The starting design was a helical minibinder of 67 residues, modelled against a Mor transcription activator family protein from Methylobacter. Every structure and every judgement of binding described here was computed, not measured.

Target sequence: MTTHLFELPSALIPDRLQQISSYCGQQTALVLLLNFPGVHVRIPKQPNPAHKLAELLGMLAFSKLCASYGDEIITIPRAAKAIRALRNQQILAGFATGKTQAALAMEYSLTQRQVNKICNNVAIDRQLDLFSS

Starting binder sequence: SMADEIRAALEITRNAIALIKKGDDDRLELIFAVLPMLKSMAQSDEVKREVEEVQQLARDKKREVSQ

Predicted complex (target, then binder):
């Protein structure tokens, strides 16, 4: 079973981001996260090609955004905690399938120490769960 | 197609990398989290190499703005 980044439970991803991904696609959510973190963005009722969002998204994706959120102001989450949580979950999944911590460090531009800390925190938590039964 | 979607996301990411300035650590962190996800979605070595090119661009930008 393959789990996509923006299909994870809402506890790991801010509700707004998951909503945008669901209505408009993961790509649109990515553009908004990369360009407008923490920003209140007014979405026009009608897509027009001169709008900055048309340039960033293309007209097809921009039309979907306008259909979903026209005449609204949406607040794009800063999402740093959510991004780190999703990254760490991906790292843990990769480690579980046999990727080395060195390879994961290179993929995510982290040190091996940072990756080791991420992987060890899950091992520690699982150890405590075993004693909690 | 999946390849077309990945390539569009790569172009978005290339544009974001070009705008990175000193102190934009949060955007760099996001970029480095997203690119492996795009690579895992790739179904061909050609598209995987395209993602890897953008990963290298991000690394180069990080080095540039860290000096």
């Amino acid at each position: 079973m393959t789990t996509h980044l923006f299909e994870l439970p809402s506890a790991l991803i801010p509700d707004r981001l998951q909503q945008i991904s669901s209505y408009c696609g993961q790509q649109t959510a990515l553009v908004l996260l990369l360009n407008f973190p923490g920003v209140h963005v007014r979405i026009p009722k009608q897509p027009n090609p001169a709008h900055k969002l048309a340039e960033l998204l293309g007209m097809l994706a921009f039309s979907k955004l306008c259909a979903s959120y026209g005449d609204e102001i949406i607040t794009i989450p800063r999402a740093a905690k959510a991004i780190r949580a999703l990254r760490n979950q991906q790292i843990l999944a990769g480690f579980a399938t046999g990727k080395t911590q060195a390879a994961l460090a290179m993929e995510y531009s982290l040190t091996q120490r940072q990756v080791n800390k991420i992987c060890n925190n899950v091992a520690i938590d699982r150890q405590l769960d075993l004693f909690s039964s | 197609s999946m390849a077309d979607e990945i390539r569009a996301a790569l172009e978005i990411t290339r544009n974001a990398i070009a705008l990175i300035k000193k102190g934009d650590d949060d955007r760099l962190e996001l970029i480095f989290a997203v690119l492996p996800m795009l690579k895992s979605m790739a179904q061909s070595d050609e598209v995987k190499r395209e993602v890897e090119e953008v990963q290298q661009l991000a690394r180069d930008k990080k080095r540039e703005v860290s000096q």

The binder made most of its contacts through helix 2. There, Leu30 lay against target Ile83, Val34 against target Leu30, and Met37 against target Leu5 and Gln90. Binder Phe32 met target Ser109, and binder Pro36 met target Glu107 and Tyr108. Salt bridges joined binder Glu29 to target Arg84 and Arg87, and binder Lys39 to target Glu107. From helix 1, Ile12 reached target Gln27 and Val31, while Lys62 in helix 3 hydrogen-bonded to target Ser109. This design served as the current lead until a mutant scored above it.

The substitution A16Q, in helix 1 of the binder, was predicted to be harmless but no improvement. The alanine had only grazed target Leu34. The longer glutamine rested on target Val31 and hydrogen-bonded to target Asn35, and binder Arg27 also gained a hydrogen bond to that asparagine. Such bonds replace bonds to water, which may explain why they brought no net gain. The starting design remained the lead.

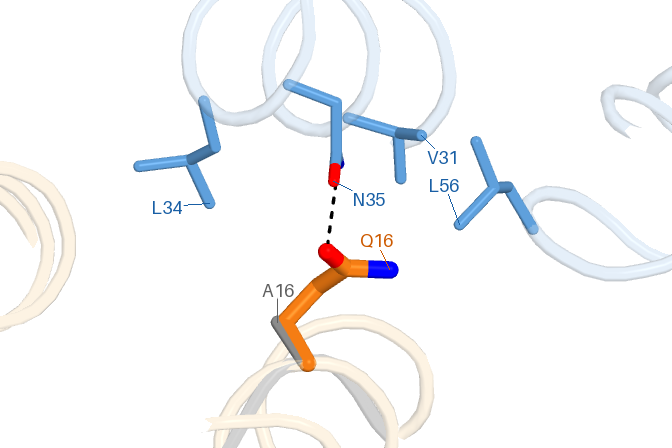
A16Q near target Val31, Leu34 and Asn35, with the earlier binder laid onto the new pose, the old side chain in gray, the new one in orange and target residues in blue. Here and below, any dashes link polar atoms that lie close in one sampled model; the discussion ignores those that don't recur across predictions.

With F32H, in helix 2, the binder was predicted to bind worse. Phenylalanine had rested against target Ser109, whereas the histidine mutant could not be placed reliably on the target. A smaller, more polar ring may have suited this spot less well, but there were no dependable contacts to confirm that. The substitution was dropped.

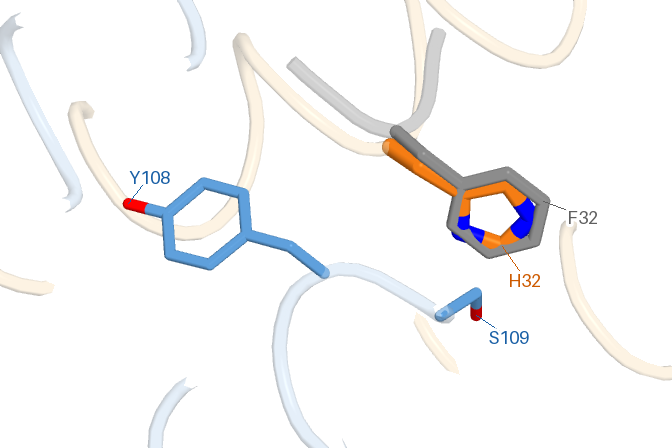
F32H beside target Tyr108 and Ser109.

F32Y also scored below the current lead. Tyrosine keeps the ring that had touched target Ser109 and adds a hydroxyl, yet the binding mode again became uncertain. Both replacements put polar atoms on an aromatic side chain, a possible common cause, and Phe32 stayed in place.

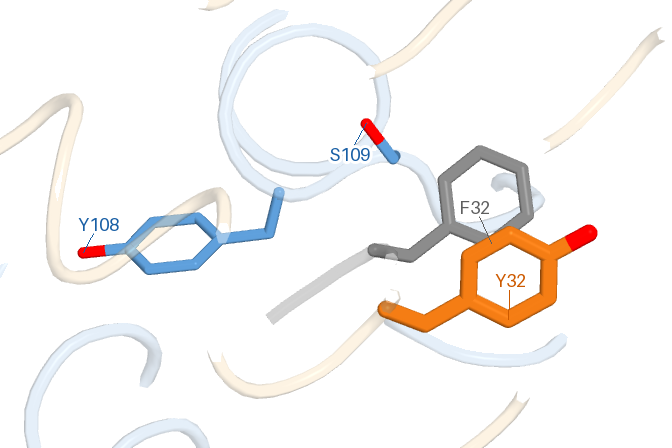
F32Y beside target Tyr108 and Ser109.

For R59P, in helix 3, the predicted effect was negative. The arginine had made only slight contact with target Met106, and the mutant gave no trustworthy arrangement of the two chains. Proline lacks the backbone NH that a helix needs for its hydrogen bonds, so damage to the binder's own structure was a plausible cause. Arginine was retained.

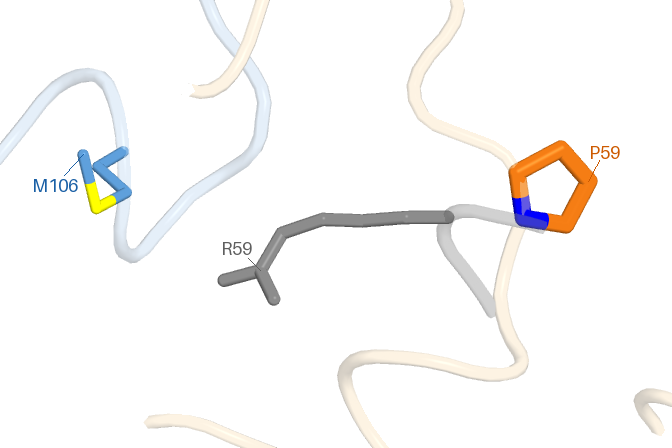
R59P near target Met106, with the mutant laid onto the earlier design's pose.

The mutant P36R was predicted to bind better. The proline, in helix 2, had touched target Glu107 and Tyr108, and the arginine kept only the Tyr108 contact as the binder shifted. New packing appeared between binder Ala8 and target Gln27, binder Ile12 and target Leu30, and binder Asp26 and target Ala80. The salt bridges from binder Glu29 to target Arg84 and from binder Lys39 to target Glu107 disappeared, as did the contact of binder Ala33 with target Arg87.

Since the arginine formed no salt bridge of its own, the gain may have come from relieving helix 2 of a proline and letting the binder settle differently. P36R became the current lead.

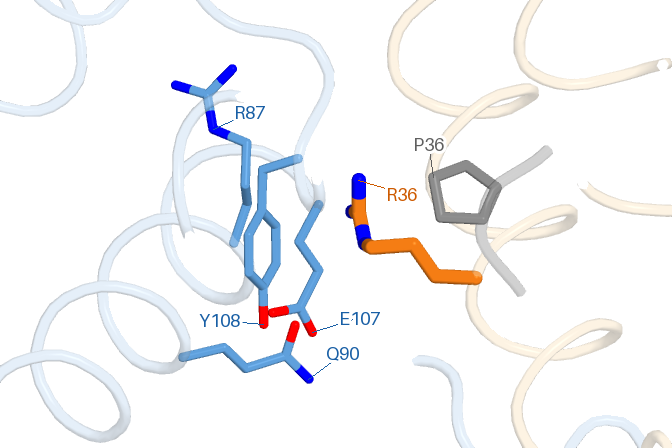
P36R with target Arg87, Gln90, Glu107 and Tyr108.

On that background, L30F was predicted to be very harmful. The binder's leucine, in helix 2, had nestled among target Leu33, Leu34 and Ile83, and with phenylalanine no convincing complex emerged. Both side chains are hydrophobic, which suggested that shape mattered: a broad, rigid ring may not fit where a branched chain does. The lead kept its leucine.

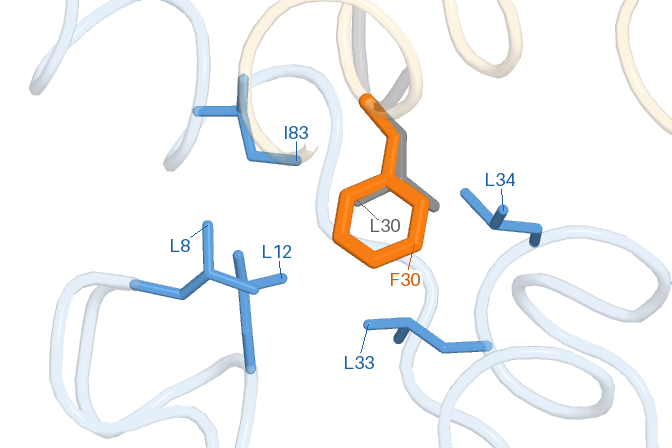
L30F near target Leu33, Leu34 and Ile83, with the mutant laid onto the earlier design's pose.

S40T scored about level with the current lead. Neither serine nor threonine at this helix 2 position made lasting contact with the target, so the extra methyl group apparently had little to act on. It was not carried forward.

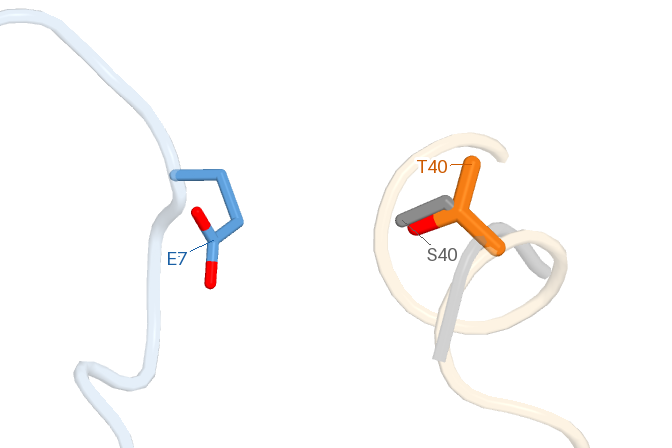
S40T near target Glu7.

The predicted effect of L19S, in helix 1, was positive. Leucine had brushed target Asn35 and Leu56, and serine retained just the faint contact with Asn35. No new interaction accounted for the gain, although a small polar residue may sit more easily at this margin than a bulky hydrophobic one. The current lead was now P36R/L19S.

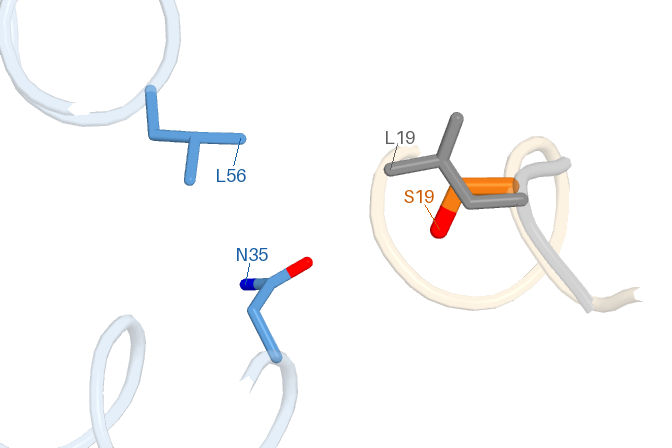
L19S near target Asn35 and Leu56.

T13M, also in helix 1, was predicted to bind much worse. Threonine had scarcely reached target Leu34, while methionine pressed against both Leu30 and Leu34 of the target. Added hydrophobic contact can look attractive, but here the longer side chain may have taken up room needed for the helices to lie close together. The mutant was set aside.

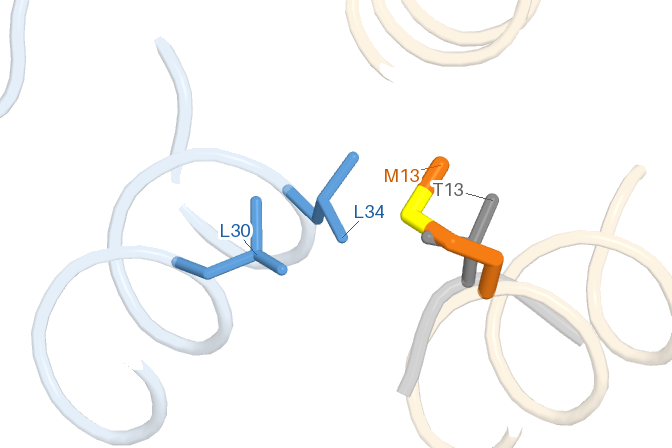
T13M with target Leu30 and Leu34.

L30F, made this time on P36R/L19S, scored far below the current lead. The binder's leucine had contacted target Leu33, Pro37 and Ile83, whereas the ring lay against target Leu33, Leu34 and Ala79. Binder Met37 picked up target Leu86, but binder Asp26 lost its packing on target Ala80 and its salt bridge to target Arg84, and binder Arg59 left target Ser109. The ring appeared to sit differently in the pocket and disturb the surrounding interface, consistent with the earlier result. Leucine stayed.

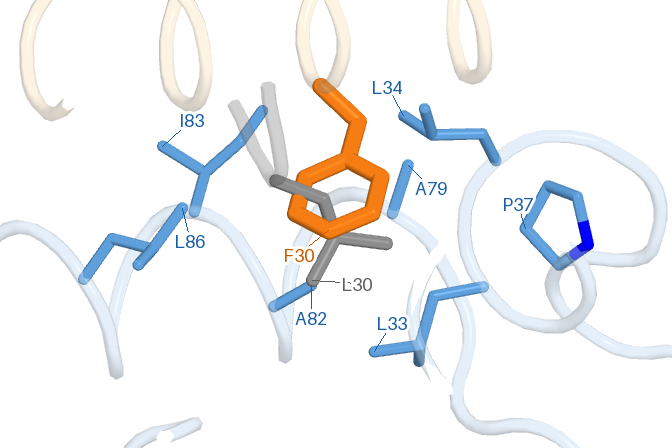
L30F among target Leu33, Leu34, Pro37, Ala79 and Ile83.

S19N was predicted to be harmful. Like serine, asparagine only skimmed target Asn35, and elsewhere binder Glu29 lost its packing against target Arg84. The local contacts did not explain the decline. With serine scoring above both leucine and asparagine, small size seemed a better guide at this position than polarity alone, and Ser19 was kept.

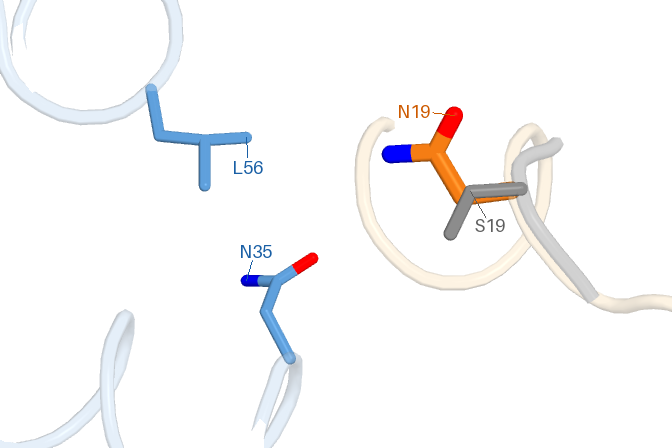
S19N near target Asn35 and Leu56.

For M41Q, in helix 2, the predicted effect was neutral. Methionine had lain against target Phe6, and glutamine traded that for glancing contacts with target His4, Leu5 and Glu7. This part of the target is a loop, which may accommodate either kind of side chain. The lead was unchanged.

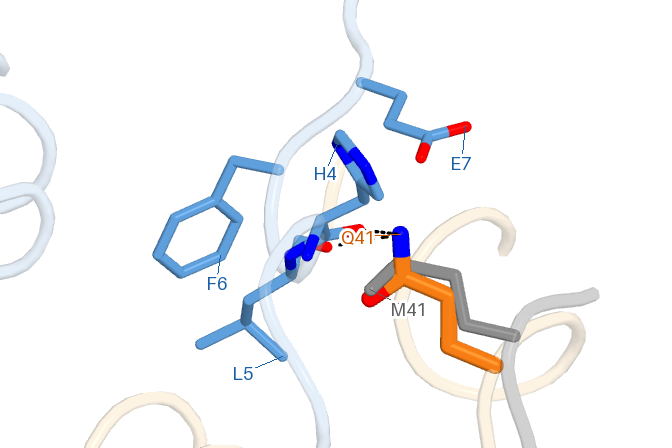
M41Q beside target His4, Leu5, Phe6 and Glu7.

The binder carrying I12F was predicted to bind far worse. Isoleucine had fitted helix 1 against target Gln27, Leu30 and Val31. Phenylalanine kept Gln27 and Val31 but lost Leu30, despite being larger. As at binder position 30, a branched aliphatic side chain seemed to match the target's helical surface better than a flat ring, so Ile12 remained.

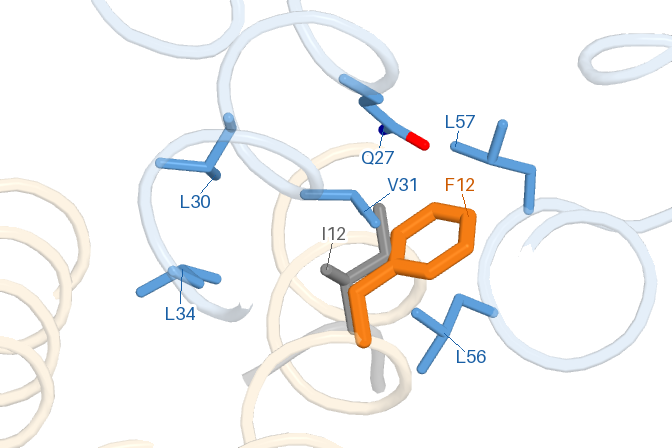
I12F with target Gln27, Leu30 and Val31.

R27Q, in helix 2, had a strongly negative predicted effect. Arginine had hydrogen-bonded to target Asn35 and to the backbone of target Leu34 while lying against target Pro37. Glutamine preserved the backbone bond and packed against Leu34 and Pro37, but the Asn35 bond was gone, along with a salt bridge from binder Asp26 to target Arg78. The shorter, neutral side chain apparently could do only part of the arginine's job, and it was not adopted.

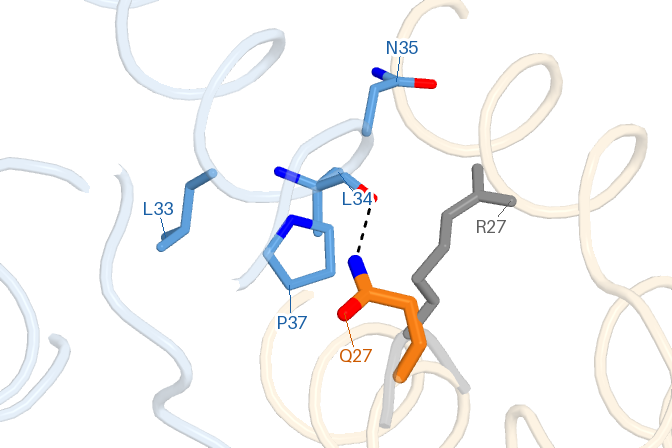
R27Q with target Leu33, Leu34, Asn35 and Pro37.

R27K likewise scored well below the current lead, by a large margin. Lysine preserved the positive charge and the contact with target Pro37, but made neither of the arginine's hydrogen bonds. Read together, these mutants suggested that charge alone was insufficient and that the site favored the reach and spread of donors in a guanidinium group. Arg27 was retained.

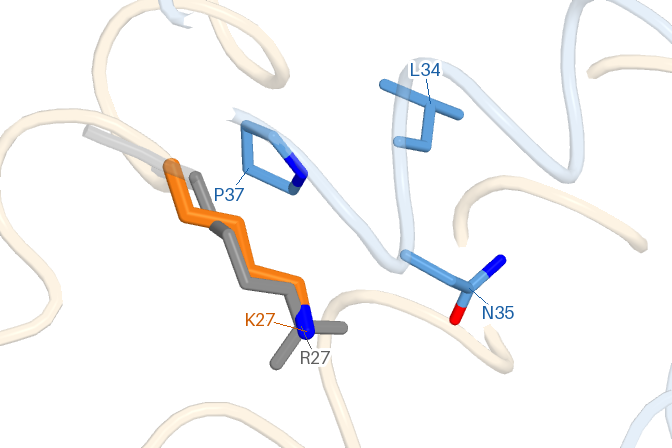
R27K with target Leu34, Asn35 and Pro37.

T13W was predicted to be highly harmful. Where threonine had just grazed target Leu34, tryptophan covered target Leu30, Val31 and Leu34, and the binder moved. Binder Arg27 gained packing on target Leu34, while binder Ala33 gained packing on target Leu86 and a backbone hydrogen bond to target Gln90. However, binder Ile12 lost target Leu30 and Val31, and binder Ala16 lost target Leu34. The indole seemed to take over the surface its neighbors had used, supporting the idea from T13M that this position had little room for bulk. Threonine stayed.

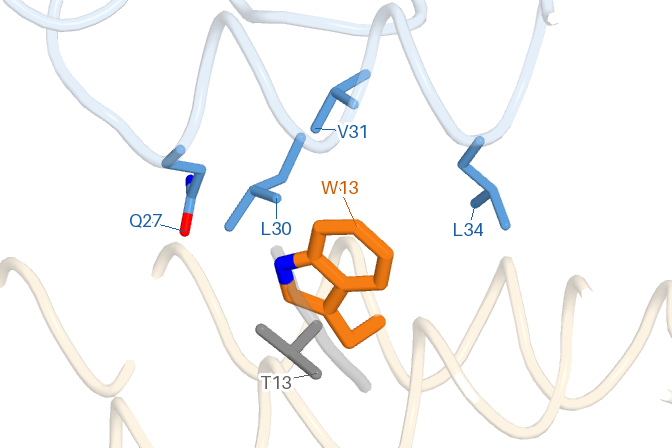
T13W with target Gln27, Leu30, Val31 and Leu34.

F32L was predicted to be helpful. Phenylalanine had still been resting on target Ser109, whereas leucine made no persistent target contact and the binder repositioned. Binder Glu5 now met target His4, and binder Asp26 and Leu30 both met target Ala79. Asp26 gave up its packing on target Ala80 and its salt bridges to target Arg78 and Arg84.

The benefit therefore seemed indirect, perhaps because removing the ring let helix 2 seat differently. Unlike the histidine and tyrosine tried on the starting design, leucine is neither aromatic nor polar, though the different backgrounds limited that comparison. P36R/L19S/F32L became the current lead.

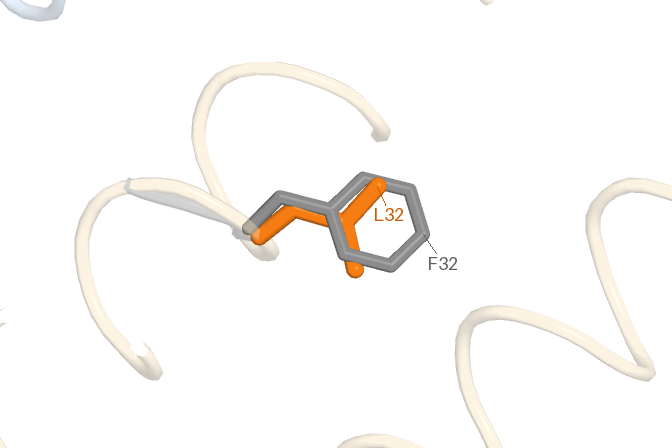
F32L with the earlier binder laid onto the new pose and no target residue close enough to be drawn.

E5K, in helix 1, was predicted to bind about as well as the current lead. Glutamate had touched target His4, and lysine touched target Phe6 instead. Indifference to a reversal of charge suggested that electrostatics mattered little at this spot, and Glu5 was kept.

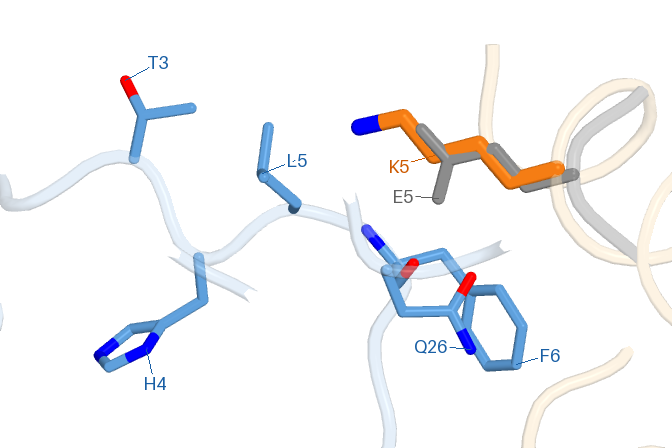
E5K near target Thr3, His4, Leu5 and Phe6.

The best design overall was P36R/L19S/F32L, which was predicted to bind far better than the starting design and had a confidently modelled interface.

Final binder sequence: SMADEIRAALEITRNAIASIKKGDDDRLELILAVLRMLKSMAQSDEVKREVEEVQQLARDKKREVSQ

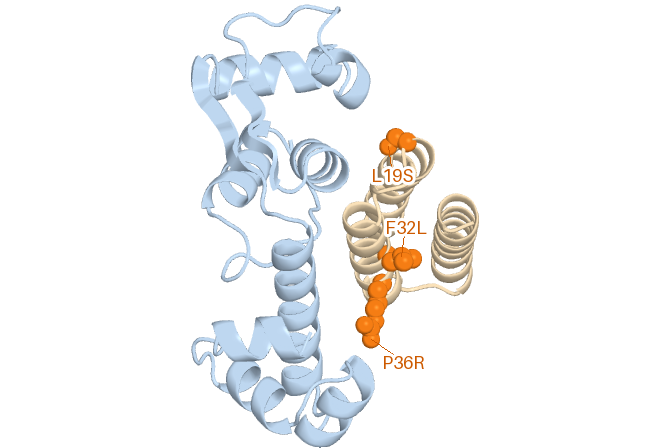
The whole final complex, with the target in pale blue, the binder in pale orange and the side chains changed by P36R/L19S/F32L as orange spheres.

For this target, the predictions favored branched aliphatic side chains at the core of the interface. Binder Leu30 sat among target Leu33, Leu34, Pro37, Ala79, Ala82 and Ile83, and binder Ile12 lay against target Gln27, Leu30 and Val31. Binder position 27 called for arginine, which in the final model hydrogen-bonded to the backbone of target Leu34 and rested on target Pro37. Around this core, binder Ala16, Ala33 and Val34 met target Leu34, Ile83 and Leu30 respectively. Binder Ala9, Met37 and Met41 gathered at target Phe6, with Met37 also reaching target Leu86.

Outside the core, the predictions favored a small residue at binder position 19, leucine at 32 and arginine over proline at 36, while positions 5, 16, 40 and 41 tolerated the substitutions tried. They argued against phenylalanine at 12 or 30, bulk at 13, glutamine or lysine at 27, polar rings at 32 and proline at 59. Salt bridges could be lost while predicted binding improved, so the models favored preserving the fit of the hydrophobic core and Arg27 over simply adding contacts.